Designing a minibinder against a Sphingomonadaceae thioesterase domain-containing protein

The binder covers a largely hydrophobic helical surface and a neighbouring beta strand on its target, a thioesterase domain-containing protein from Sphingomonadaceae. Every structure and outcome here is computed rather than measured.

Target: MVLAETTASVAGLLTLDPARETAVGMEINANHMRPVADGWVTATARPEARQRITQVWTVRITDDAGRLVCISRVTLAVIPLERGAPANKG

Starting binder, 93 residues: MSPEEKLRKELRRAFRELIEAVRKGEKKVVVKLFEELYANDEDGGGSLLFVLDSIEFDDGTVTISIFPDRNYDSEAFLEMVANTLREVIRENQ

Computed backbone of the complex, before any changes:
């Protein structure tokens, strides 16, 4: 499930202003359709719902032949960063 | 530098590029990583563990392609990818 979560997290964070908001995982569901075979594995996160405080992504993981290996629903919570308070920006 | 430290360094660079491009309003961004992880990187000998080709962003859709070796625990690697992104986000404030 890490690939699905990673892909969705990247997708979710890219839709936000990283100076103001972040996204953290709330829930992940997965259905494993096929075992992973040798070769390339491609994960694609597509948006299903993007609300102000919640995002839902569908992640499809396919093998070299384009067959569905896993389908996952990832829910991210959008939370504000504490920019108004002192923060370690490095 | 360990193979994981090197890969994390490249991931940080790639994520900074992705975030900056998306913030500027670019709809399509491809960051080429093409990082190969070998079992014994310092010695130069060993087996290819996996390849991370690229991270692609296309108008809200993100695609990540990897070539995992079935004997390597890619979960540990992918956790590092997720953690690295969270770190970059925290630093880019």
């Amino acid at each position: 499930m890490v690939l699905a979560e990673t892909t969705a997290s990247v997708a979710g964070l890219l839709t936000l202003d990283p100076a103001r908001e972040t996204a953290v995982g709330m829930e992940i569901n997965a259905n494993h359709m096929r075992p992973v075979a040798d070769g390339w594995v491609t994960a694609t996160a597509r948006p299903e719902a993007r609300q102000r405080i919640t995002q839902v992504w569908t992640v499809r993981i396919t093998d070299d032949a384009g067959r569905l290996v896993c389908i996952s629903r990832v829910t991210l919570a959008v939370i504000p960063l504490e920019r108004g308070a002192p923060a370690n920006k490095g | 530098m360990s193979p994981e430290e090197k890969l994390r360094k490249e991931l940080r660079r790639a994520f900074r590029e992705l975030i900056e491009a998306v913030r500027k309003g670019e709809k399509k961004v491809v960051v080429k990583l093409f990082e190969e992880l070998y079992a014994n990187d310092e010695d130069g000998g060993g087996s290819l563990l996996f390849v991370l080709d690229s991270i692609e962003f296309d108008d809200g859709t993100v695609t990540i392609s990897i070539f995992p070796d079935r004997n390597y625990d890619s979960e540990a690697f992918l956790e590092m990818v997720a953690n690295t992104l969270r770190e970059v986000i925290r630093e880019n404030q």

The binder's third strand pairs with the target backbone at Val41, Ala43 and Ala45, while its second helix lies against the target's helical stretch from Val2 to Leu14. Substitutions always refer to the binder, and each design is built from the running best.

1. Aspartate 53 to asparagine, glutamate 79 to aspartate and glutamine 93 to methionine together give a predicted tie with the starting design. Position 53 still rests on target Trp40, and Asp79 only grazes target Val2. The terminal residue trades target Arg83 for Pro18 and Ala19, with no evident net benefit.

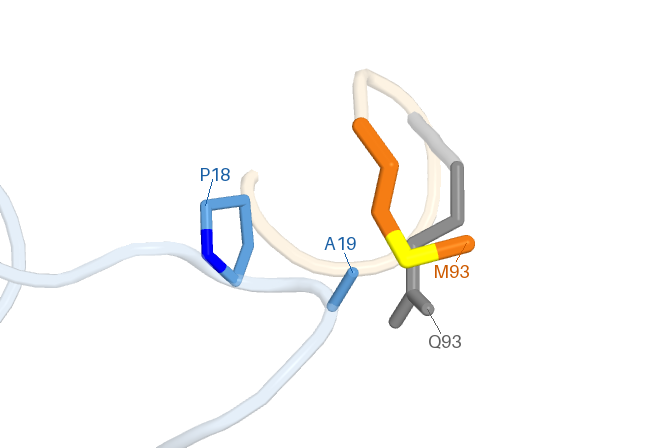
Glutamine 93 to methionine near target Pro18 and Ala19, with the old binder overlaid on the new pose, the old side chain gray, the new one orange and the target's residues blue. Here and below, any dashes link polar atoms that lie close in one sampled model; the text follows the consensus of the predictions, so the two can differ.

2. With glutamate 79 to phenylalanine, the modelled complex holds as before. The glutamate, on the second helix, has no lasting target contact, and the ring merely brushes target Val2, probably burying too little surface to matter.

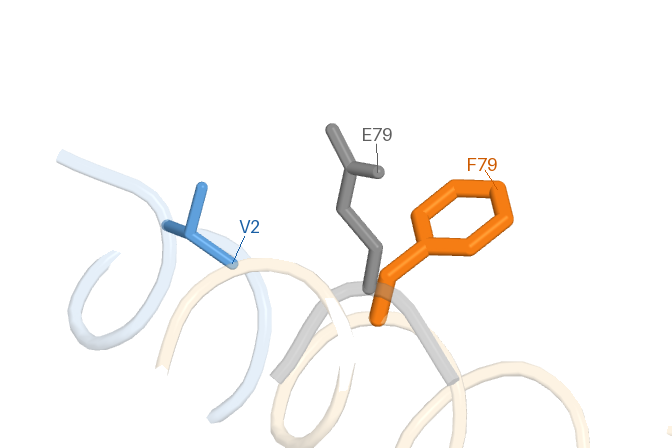
Glutamate 79 to phenylalanine, with target Val2.

3. Isoleucine 89 to methionine is expected to come out ahead, and becomes the running best. Both side chains pack from the second helix against target Leu13 and Pro18, but unbranched, flexible methionine may settle there more easily. Elsewhere, binder Phe34, Thr61 and Arg86 gain contacts with target Trp40, Arg46 and Leu13, respectively.

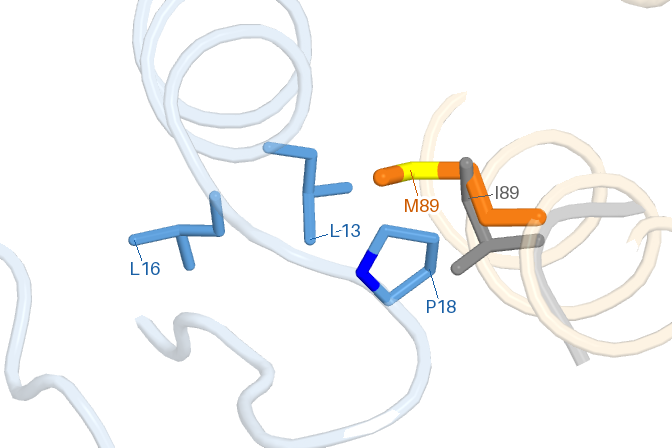
Isoleucine 89 to methionine near target Leu13, Leu16 and Pro18, with the old binder overlaid on the new pose.

4. Against the running best, glycine 60 to leucine, phenylalanine 67 to lysine and proline 68 to isoleucine are predicted to be worse. Leu60 reaches target Pro47, and Ile68 adds a backbone hydrogen bond to target Gly39. However, Lys67 keeps only Trp40 of the ring's target partners, Gly39 and Trp40, and binder Thr63 loses its hydrogen bond to target Thr44. No single substitution can be blamed.

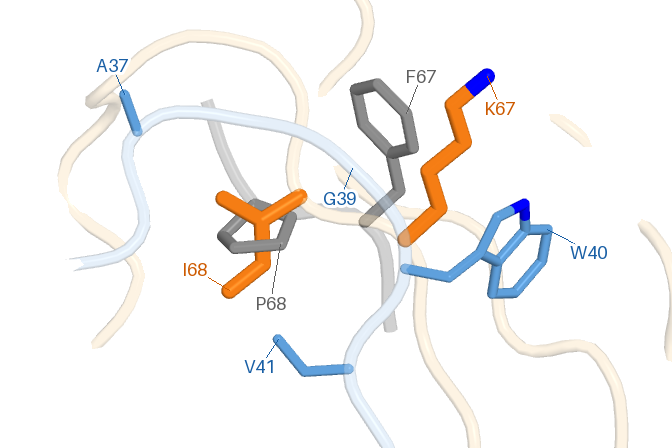
Proline 68 to isoleucine and phenylalanine 67 to lysine, with target Gly39, Trp40 and Val41.

5. Threonine 61 to tryptophan leaves predicted binding about where it was. At this end of the pairing strand, threonine touches target Arg46, while the indole also covers Thr44 and Pro47. A wider footprint does not necessarily make a better design.

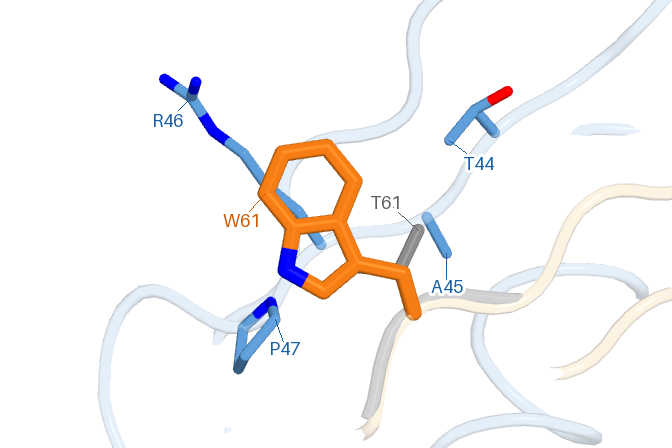
Threonine 61 to tryptophan, with target Thr44, Arg46 and Pro47.

6. If leucine 78 to tyrosine is tested, it should fall behind the running best. Leucine, on the second helix, packs against target Val2 and Leu3, with a backbone hydrogen bond to Thr6. Tyrosine keeps only packing on Thr6, suggesting that its long, polar-tipped ring fits this spot poorly.

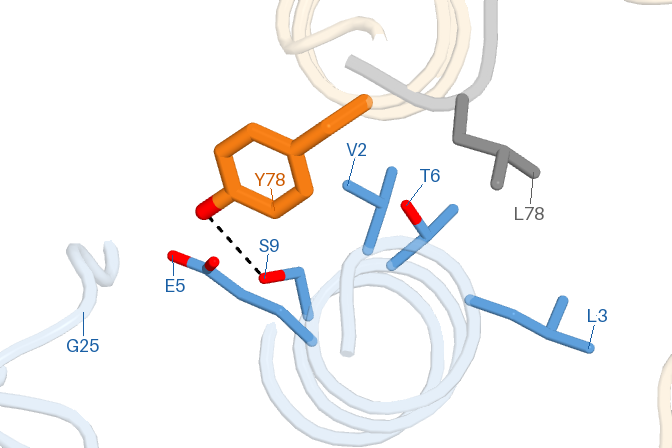
Leucine 78 to tyrosine, with target Val2, Leu3 and Thr6.

7. Phenylalanine 67 to lysine with proline 68 to valine is computed to be worse than the running best. Lys67 still touches target Gly39 and Trp40, and the backbones of Val68 and binder Arg70 gain hydrogen bonds to target Gly39 and Asp38. But binder Asp69 approaches the like-charged Asp38, and binder Arg86 and Gln93 lose contacts. Design 4 also carries Lys67, so losing the aromatic ring is a plausible shared cause.

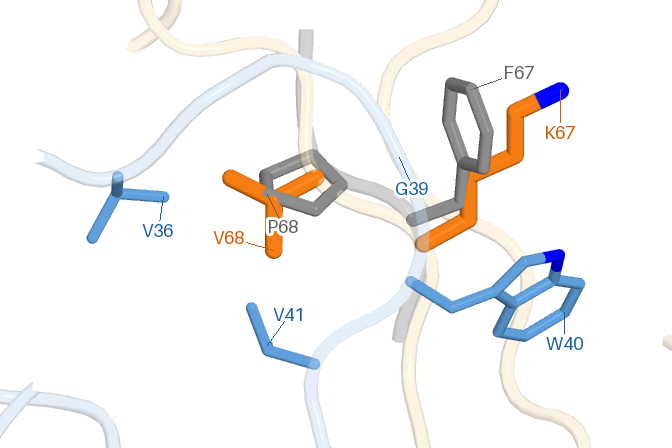
Proline 68 to valine and phenylalanine 67 to lysine, with target Gly39, Trp40 and Val41.

8. Owing to valine 62 to isoleucine and isoleucine 64 to lysine, predicted binding weakens sharply. The original strand residues pack against target Thr7, Val10 and Ala11 and pair with the backbone of Ala43 and Ala45. The variant cannot be placed reliably, so its contacts are unknown. Burying a lysine charge is the likelier problem, though crowding at 62 may contribute.

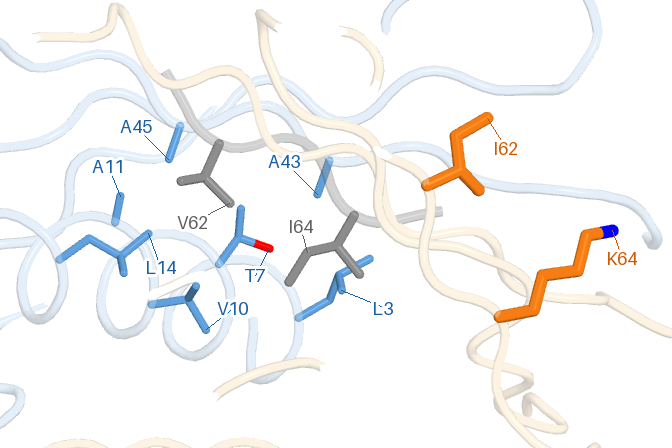
Valine 62 to isoleucine and isoleucine 64 to lysine, laid onto the earlier pose near target Thr7, Val10, Ala11, Ala43 and Ala45.

9. Proline 68 to leucine with leucine 85 to phenylalanine should come out ahead, and both are carried forward. Unlike proline, leucine has a backbone NH, and it hydrogen-bonds to target Gly39 while still packing on Val41. Phe85 adds target Leu14 to its helical contacts, Val10 and Leu13. Binder Arg70 bonds to target Asp38 and binder Ala82 meets target Thr6, although binder Asp69 again nears Asp38. Either substitution could drive the gain.

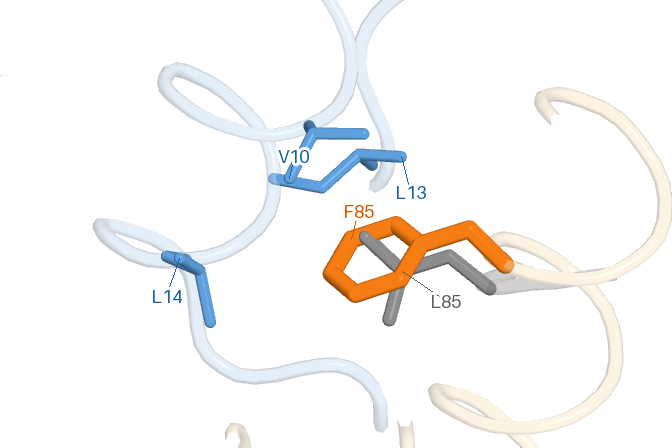
Leucine 85 to phenylalanine, with target Val10, Leu13 and Leu14.

10. Compared with the running best, tyrosine 38 to phenylalanine, glycine 60 to phenylalanine and leucine 68 to arginine are predicted to be worse. Position 38 stays clear of the target. Phe60 meets target Thr15 and Arg50, whereas glycine skims Ala45, Pro47 and Trp57. Arg68 keeps leucine's contacts and adds target Val36. Charge beside these valines, or bulk in the loop at 60, may be the cost.

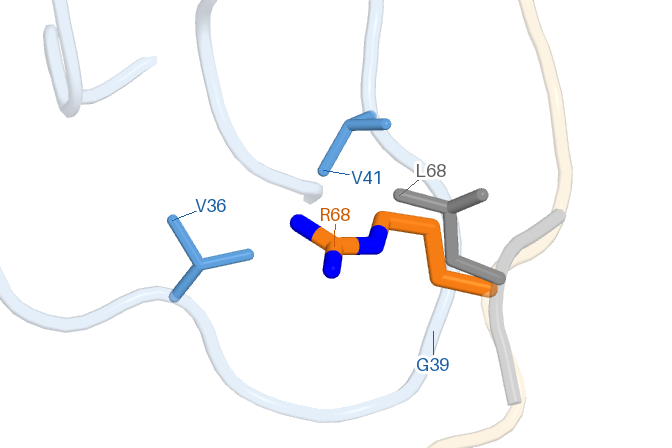
Leucine 68 to arginine, with target Val36, Gly39 and Val41.

11. With leucine 68 to valine, the modelled complex is about as stable as before. Packing on target Val41 disappears while the backbone bond to Gly39 survives, so that packing seems dispensable. Valine's tolerance here also strengthens the suspicion of Lys67 in design 7.

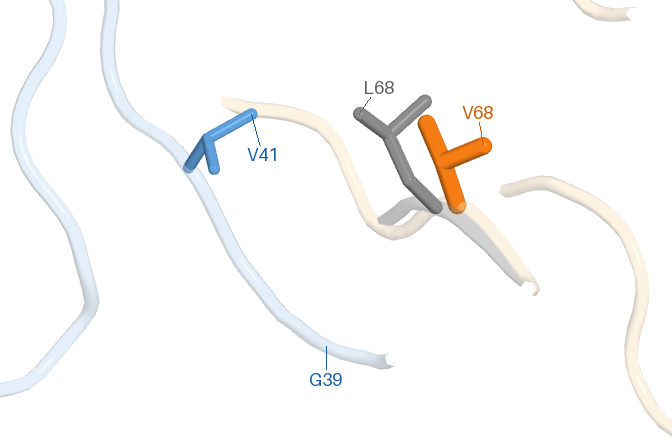
Leucine 68 to valine, with target Gly39 and Val41.

12. Threonine 63 to tyrosine with serine 65 to phenylalanine is expected to finish level with the running best. Tyr63 exchanges a hydrogen bond to target Thr44 for packing on Thr42 and Thr44. Phe65 rests on target Trp40 and Val41, which serine hardly reaches, while binder Met89 loses touch with target Leu14. Gains and losses may cancel.

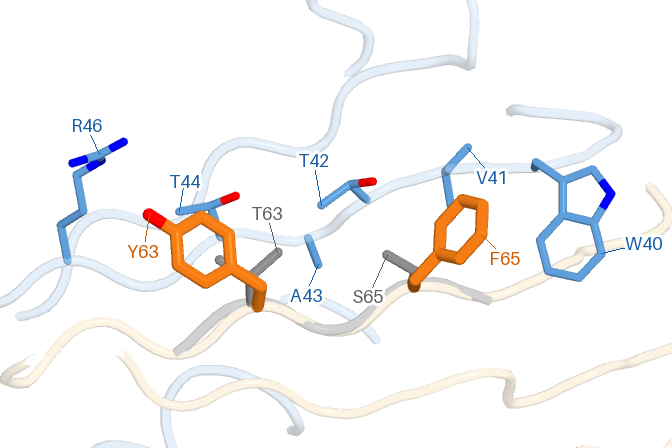
Threonine 63 to tyrosine and serine 65 to phenylalanine, with target Trp40, Val41, Thr42 and Thr44.

13. Valine 51 to glutamine is predicted to be better, and becomes the running best. Both residues pack from the second strand against target Trp40, so the contacts do not explain the gain. A longer, polar side chain may suit a partly exposed indole.

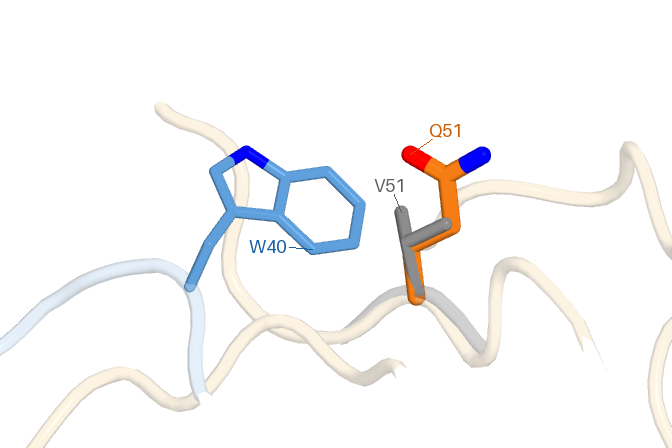
Valine 51 to glutamine, with target Trp40.

14. Owing to phenylalanine 67 to proline, the modelled complex weakens. Proline touches target Trp40 but not Gly39, and binder Arg70 loses its bond to target Asp38. New contacts from binder Val62 and Ser65 do not compensate. Proline removes both an aromatic ring and a backbone NH, probably disturbing this end of the strand.

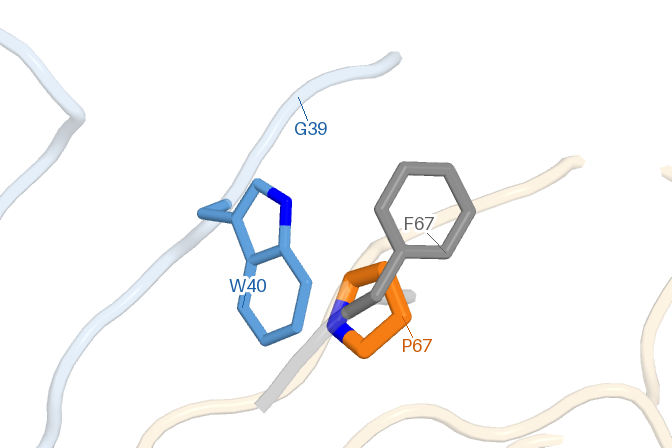
Phenylalanine 67 to proline, with target Gly39 and Trp40.

15. Arginine 23 to lysine, leucine 52 to isoleucine, threonine 61 to aspartate and serine 65 to arginine should together come out ahead, and all are kept. Lys23 gives up target Pro18, and position 52 remains off the interface. Asp61 sets a negative charge against target Arg46, while Arg65 packs on target Trp40 and forms a salt bridge with target Asp64. Charge pairing is a likely explanation, though no substitution is isolated.

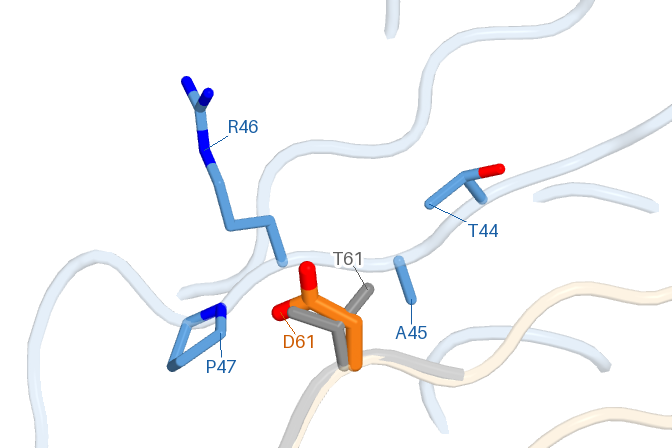
Threonine 61 to aspartate, with target Thr44, Arg46 and Pro47.

16. Against the running best, phenylalanine 57 to tyrosine, isoleucine 66 to valine and phenylalanine 85 to leucine are computed to be better, and are kept. Each retains its target partners: Leu14 for Tyr57, Leu3 and the Val41 backbone for Val66, and Val10, Leu13 and Leu14 for Leu85. Binder Phe15 and Arg86 gain packing on target Val10 and Leu13, perhaps because smaller side chains let the surfaces settle together.

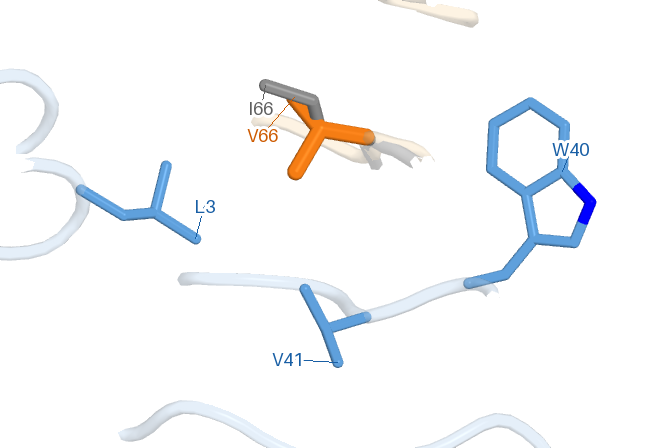
Isoleucine 66 to valine, with target Leu3, Trp40 and Val41.

Design 16 is the overall best, predicted to be far better than the start. Its interface is modelled with confidence and includes a salt bridge from binder Asp61 to target Arg46.

Final binder: MSPEEKLRKELRRAFRELIEAVKKGEKKVVVKLFEELYANDEDGGGSLLFQIDSIEYDDGDVTIRVFLDRNYDSEAFLEMVANTLREVMRENQ

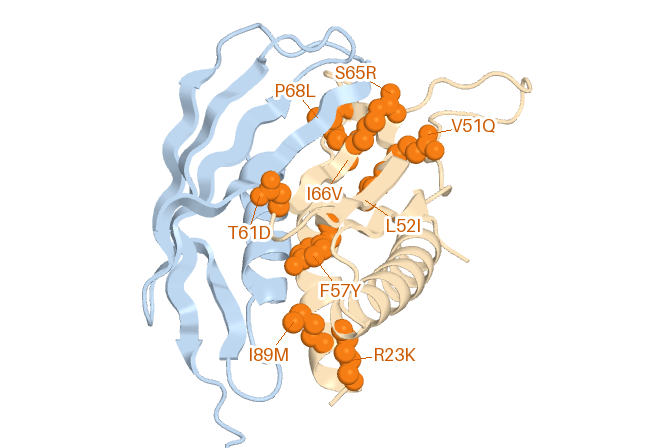
The final complex, with the target pale blue, the binder pale orange and side chains that differ from the start as orange spheres.

For this target, the predictions favor a binder strand paired with the backbone from Gly39 to Ala45, with aliphatic side chains at binder positions 62, 64 and 66 and a backbone NH at 68, where leucine or valine serves. Against the target's helical surface and Pro18, they favor binder Leu78, Leu85 and Met89. Around target Trp40 they favor binder Phe67 and Gln51, and the best design pairs binder Asp61 and Arg65 with target Arg46 and Asp64. They disfavor tyrosine at 78, proline at 67 and, less certainly because other substitutions came along, lysine at 64 or 67, arginine at 68 and bulk at 60. Extra aromatic surface at 61, 63, 65 or 79 brings no predicted gain.